Side-chain swaps in a minibinder against a bacterial flavin-dependent oxidoreductase

The target was a bacterial LLM class flavin-dependent oxidoreductase.

Target sequence: MWREAPATFQGEHYQIENAYCEPKPDPIPPIMVGGSGEKYLLRVVAEHADWWNYIYQDRATYAHKQQVLQEHCRQVGRDYDEIVQVIASQILIAENETDLKRLQEDPAVRPVTSNGLAGTPEQITEQLLAGIQQGARRVHVSFADSPRTDGTLLFAERVLPHL

Starting binder: MKKIKKAKPNNLEEVIERIKKLLEELEKIIKRRKKKGNKIIVRPQIFFDIDDKSYTLFPTIYPKDKDKDKIDEKEEEYFRILIKD

The predicted pose of the binder on its target:
Amino acid sequence: MWREAPATFQGEHYQIENAYCEPKPDPIPPIMVGGSGEKYLLRVVAEHADWWNYIYQDRATYAHKQQVLQEHCRQVGRDYDEIVQVIASQILIAENETDLKRLQEDPAVRPVTSNGLAGTPEQITEQLLAGIQQGARRVHVSFADSPRTDGTLLFAERVLPHL
Amino acid sequence: MKKIKKAKPNNLEEVIERIKKLLEELEKIIKRRKKKGNKIIVRPQIFFDIDDKSYTLFPTIYPKDKDKDKIDEKEEEYFRILIKD
């Protein structure tokens, strides 16, 4: 997503001439709809979405929501396979269980509950691979230890190679 | 979709090294902004596309506009790393 750099009142030059670095948008960007409400929102996904953004919790819940979306697709004559499935998660990741517990008890770290995954690299990998096997073609993650970068780096080094 | 031509990393090790360098720059920016008393929001994100094996790191930083007057509304810096198999 592109954003502009702010201007300053002191007449300083703008920090970036254009906040859009790369890639530049294609002519028709996809429409992404986020959510999993079974009666109304998944109907909107079936009718209008190019991408479905789902906050991943576990295999069984994802499978159920997929079945609901499939039924909506059937009812409106939409090909379910046209919809690109995106799983999103807030990640709390630590090298081992001891460090994970320490982070979970740290008041400066955002709690991870129903909107994310907490675990060692192996546990996070297993959960994300499950979503991919269920049909997710994109994975969007953020990190609960922000503004620290330790979790981001650990994820990049230990999880990405296996996805 | 057309992608802007850029140098491709040869392997995942190079991707990880580029991510490390971007995170180091992010930390410098965060320290600089906090030292000047700016309130900032930091949201590093990784987007991964399964089909073309591309990775994007969005080390997003922007000022918290609710904590500033009209002088400084928003600022965003992010970097993008694309890898193709």

All structures and outcomes here were computed by comparing predicted interfaces, and none was measured.

Round 1 made F47D in the binder's first strand. The starting design, our initial reference, had no reliable pose, so F47 had no assignable contacts. The variant was predicted to bind about as well as the reference. D47 formed a salt bridge with target R138 and a hydrogen bond to H140, but these plausible pairings brought no clear gain, and phenylalanine stayed.

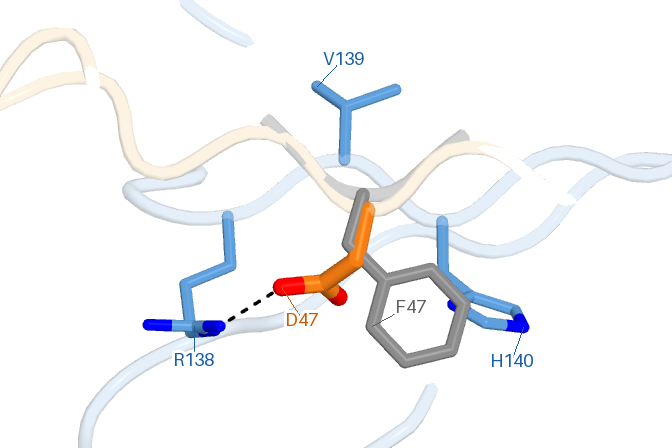
F47D near target R138, V139 and H140, with the old side chain gray, the new one orange and target residues blue. In every panel, a dashed line is a polar contact in that particular model; some don't hold up in repeat predictions, and the text doesn't count them.

Round 2 made K6T in a binder loop, where the lysine's contacts were likewise unknown. According to the model, the swap increased binding, and this became the reference. T6 had no steady contact with the target, so the contacts did not explain the gain.

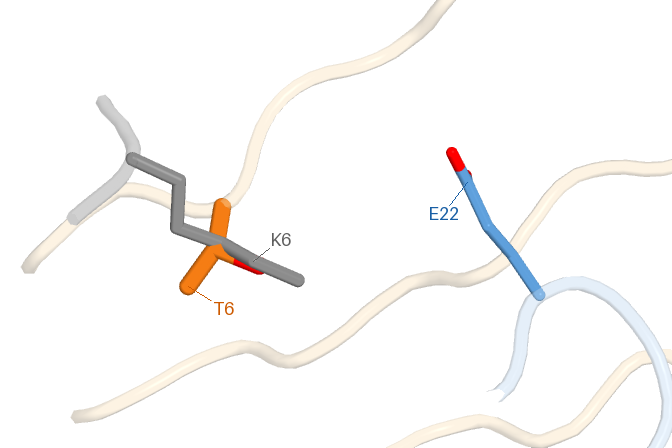
K6T with target E22.

Round 3 tried E27K in the binder's first helix, where the glutamate lay against target T149 and hydrogen-bonded to it. Predicted binding was on par with the reference. The pose shifted, and K27 kept the packing without the hydrogen bond, suggesting that the bond mattered little. The swap was not kept.

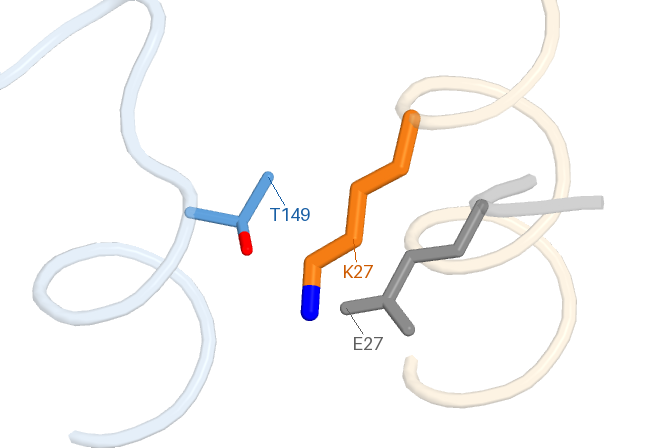
E27K with target T149.

Round 4 made P44L in the first strand, where the proline only grazed target V141, S142, F143, S146 and T152. The modelled complex strengthened, and the swap joined K6T in the reference. In an adjusted pose, L44 made a backbone hydrogen bond with target F143 and packed against S146 and T149, although binder K20 lost a salt bridge to target E157. Leucine has the backbone NH that proline lacks and reaches farther, so it probably improved both strand pairing and packing.

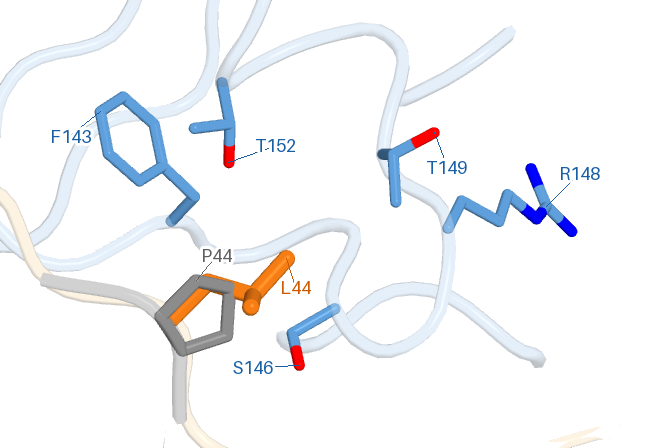
P44L among target F143, S146, R148, T149 and T152.

Round 5 tried E76I in the binder's second helix, at a residue with no persistent target contact. The variant was expected to bind about as well as the reference. The pose moved, but isoleucine found no partner either, as suits a position outside the interface. Glutamate stayed.

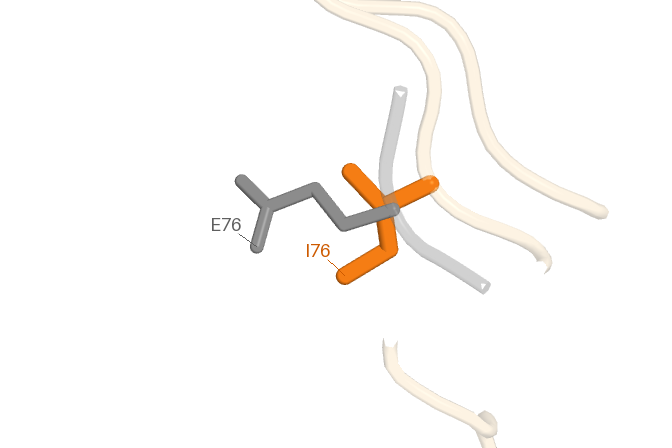
E76I, with the old binder laid onto the new pose and no target residue close enough to draw.

Round 6 tried K20L in the first helix, where the lysine rested on target L153. Predicted affinity fell, and the swap was dropped. L20 sat against target T149 and T152 instead, while binder L12 lost target P161 and binder I16 lost A156 and E157. The new packing apparently came at the price of unseating that end of the helix.

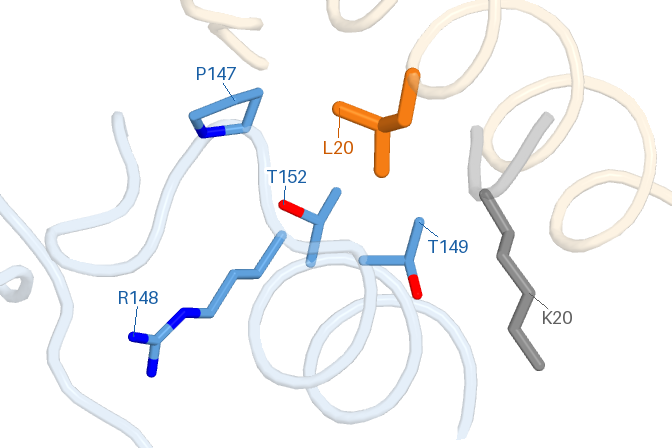
K20L with target P147, R148, T149 and T152, the old binder laid onto the new pose.

Round 7 combined E27D with Y55F in the second strand. E27 had its hydrogen bond and packing with target T149, and Y55 leaned on target L160. The pair was predicted to bind far more loosely and was discarded. The shorter D27 lost steady contact, F55 still met L160, and binder F48 moved from target V139 to L160 as the pose shifted. Lost reach at 27 or the missing hydroxyl at 55 could have contributed, but the round did not separate them.

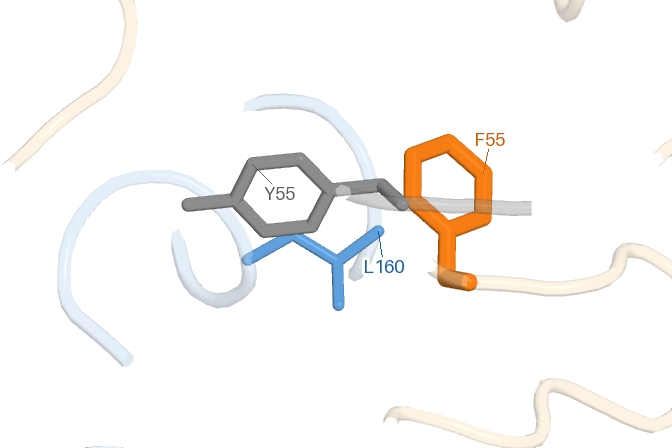
Y55F with target L160, the old binder laid onto the new pose.

Round 8 returned to E27K, now with L44 present and E27 still bonded to and packed against target T149. According to the model, binding was essentially unaffected. K27 again kept only the packing, and in the shifted pose binder K20 regained contact and its salt bridge with target E157. Either charge seemed acceptable on a long side chain at 27, and the reference stood.

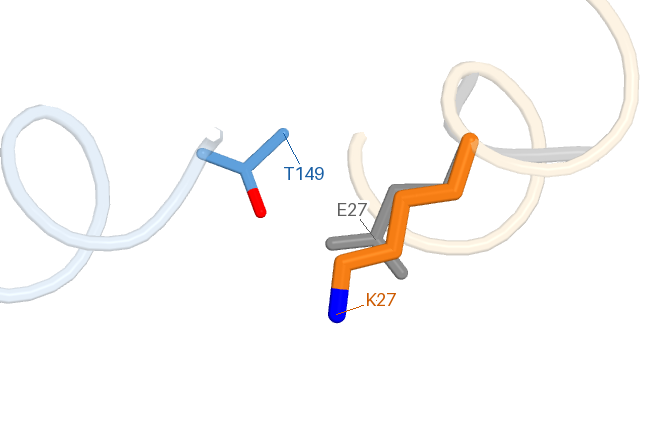
E27K beside target T149.

Round 9 tried D49E in the first strand, where the aspartate packed against target R138 and formed a salt bridge with it. The variant was predicted to bind more weakly and was set aside. E49 retained both interactions, so the contacts gave no clear explanation. Perhaps the extra methylene required a less favorable geometry, since the pose did move.

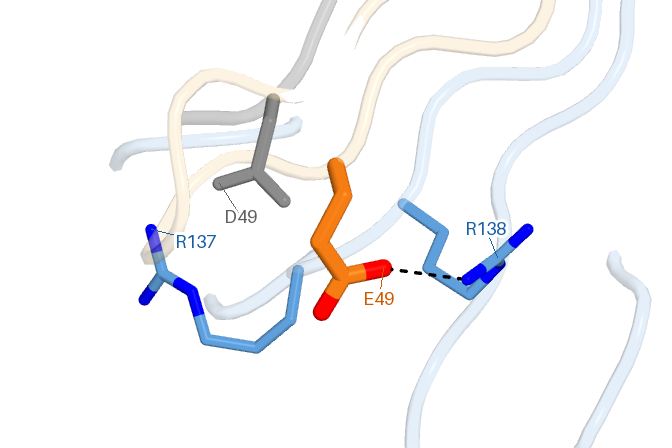
D49E with target R137 and R138.

Round 10 tried F48Y. This first-strand phenylalanine paired its backbone with target V139 and packed against V139 and L163. The modelled complex held about as before. With a shift in pose, Y48 kept the pairing and the L163 contact, but exchanged V139 packing for a hydrogen bond to the L163 backbone. The gain and loss may have cancelled, and F48 stayed.

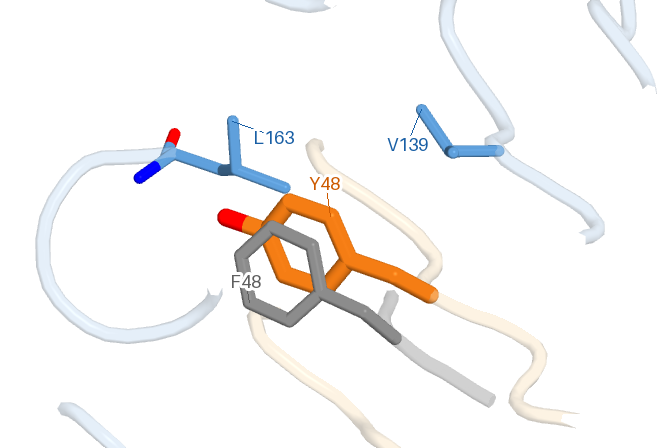
F48Y with target V139 and L163.

Round 11 tried L44S, replacing the leucine that bonded to the target F143 backbone and covered S146 and T149. Next to the reference, the variant was expected to bind far worse, and it was dropped. The pose shifted, and serine preserved the backbone bond but none of the packing. Taken with the proline result, this suggested that a free NH was not enough and that position 44 also needed nonpolar bulk.

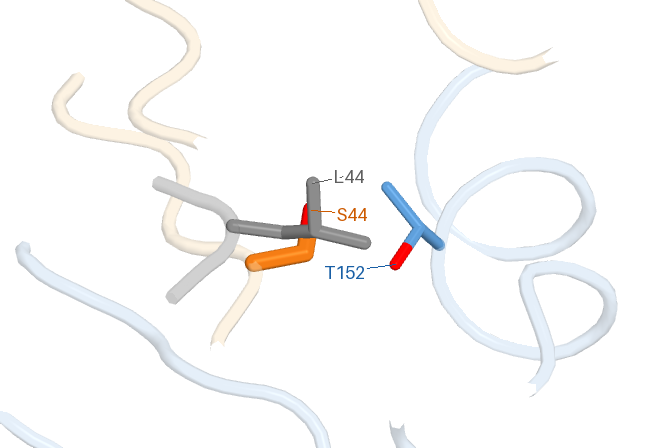
L44S with target T152, the old binder laid onto the new pose.

Round 12 paired I16V in the first helix with L57M in the second strand. I16 rested on target A156 and E157, while L57 just brushed T152. Together they lowered predicted affinity and were not kept. M57 now packed against T152, but the smaller V16 lost A156, and binder F48 again slid from target V139 to L160. Thinner packing under the helix was one possible cause, though neither swap was tested alone.

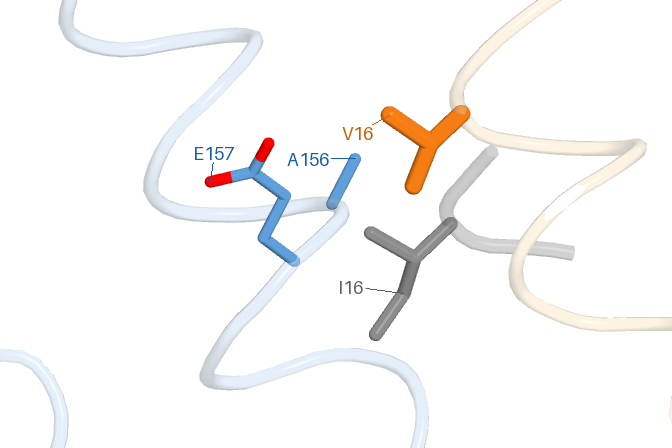
I16V with target A156 and E157.

Round 13 combined I16Y with V42L in the first strand. I16 had the same partners, and V42 lay against target P147 with a backbone hydrogen bond to S146. The variant was predicted to bind more loosely, so the reference stood. Y16 traded A156 for L153, and L42 kept the valine's contacts. However, binder L44 lost its F143 bond and T149 packing, and F48 came off V139. Added bulk at either site may have pried the strand away.

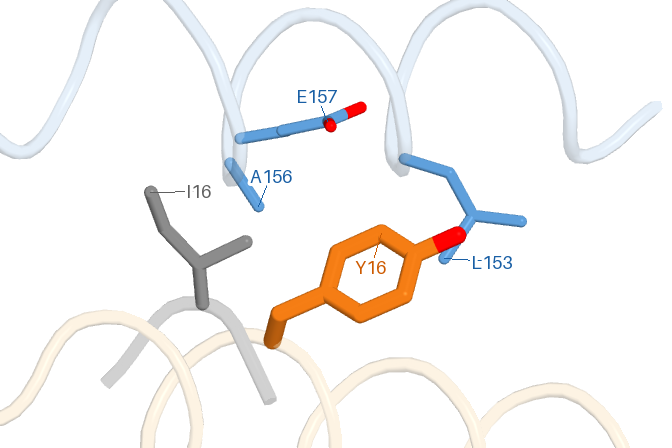
I16Y with target L153, A156 and E157.

Round 14 tried K20Y, again replacing the lysine on target L153. According to the model, binding decreased, and the swap was dropped. The tyrosine still touched L153, but the pose changed: binder V42 lost P147, L44 lost its F143 bond and T149 packing, and binder R43 approached the like-charged target R110. Since leucine had also disturbed distant contacts, lysine's slender, flexible chain probably fitted here more easily than a branch or ring.

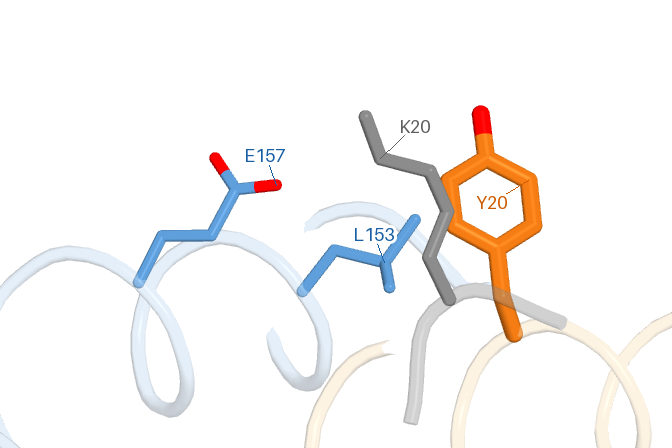
K20Y with target L153 and E157.

Round 15 combined F48W with I50V in the adjoining loop. F48 held target V139 and L163, while I50 packed against I132 and R137 and paired with the R137 backbone. Predicted binding was far weaker, and both swaps were discarded. The new residues kept all these contacts, and W48 added L160, while binder D49 lost its packing on target R138 in the shifted pose. That hardly explained so large a drop, though crowding by tryptophan or a looser fit of valine might have contributed.

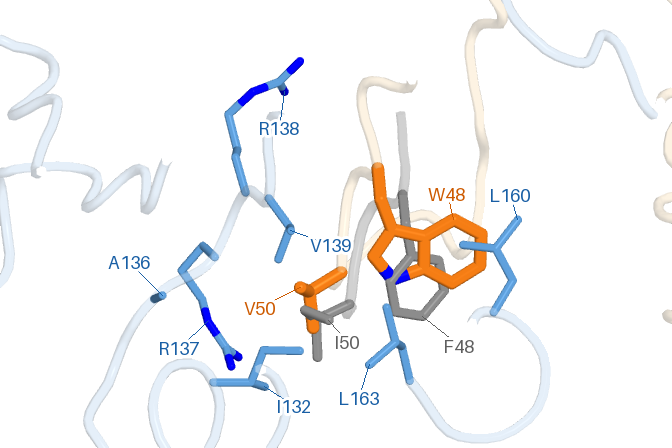
F48W and I50V among target I132, A136, R137, R138, V139, L160 and L163.

Round 16 combined K8H in a loop with L23D in the first helix. K8 had no lasting target contact, while L23 packed against target T149, T152 and L153. The modelled complex strengthened, and both swaps were kept. H8 only grazed target E22, whereas D23 touched and hydrogen-bonded to T149. The helix resettled: binder L12 gained A156 and L160, I19 moved from A156 to T152, and E27 let go of T149. A small polar partner for the threonine may have let the helix seat better, but neither swap could be credited alone.

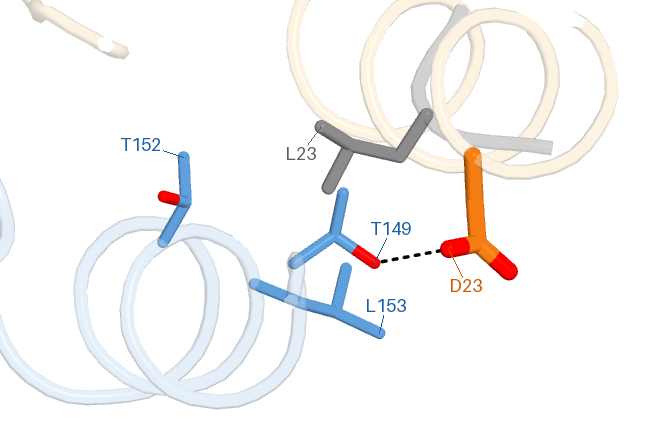
L23D with target T149, T152 and L153.

The best design carried K6T, K8H, L23D and P44L. It was predicted to bind far better than the start, with a confidently modelled interface.

Final binder: MKKIKTAHPNNLEEVIERIKKLDEELEKIIKRRKKKGNKIIVRLQIFFDIDDKSYTLFPTIYPKDKDKDKIDEKEEEYFRILIKD

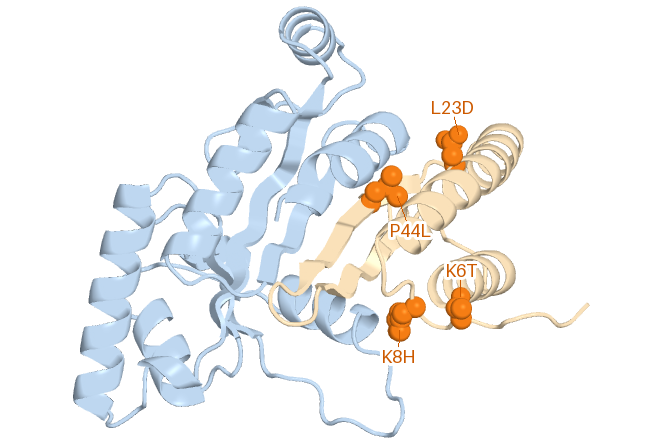
The whole final complex, target pale blue and binder pale orange, with side chains that differ from the start as orange spheres.

The predictions favor a binder that pairs a strand with the target's exposed strand edge, through backbone bonds from binder L44, I46, F48 and I50 to target F143, V141, V139 and R137. The clearest side-chain preference is a leucine-like residue at 44, rather than proline or serine. Phenylalanine or tyrosine suits 48, and aspartates at 49 and 51 meet target R138 and R137, with glutamate less favored at 49. Binder F47 and F58 rest on target Y20, and Y55 on L160.

Alongside the strand, the predictions favor a helix laying aliphatic L12, I16 and I19 along the target's helical surface from T152 to P161. They prefer lysine to leucine or tyrosine at binder position 20, and accommodate an aspartate at 23 facing target T149. Resizing I16, F48 or I50 calls for caution, as does combining E27D with Y55F, although that evidence comes only from double swaps. Above all, the predictions argue against gaining a local contact at the expense of the strand pairing or the seating of the helix.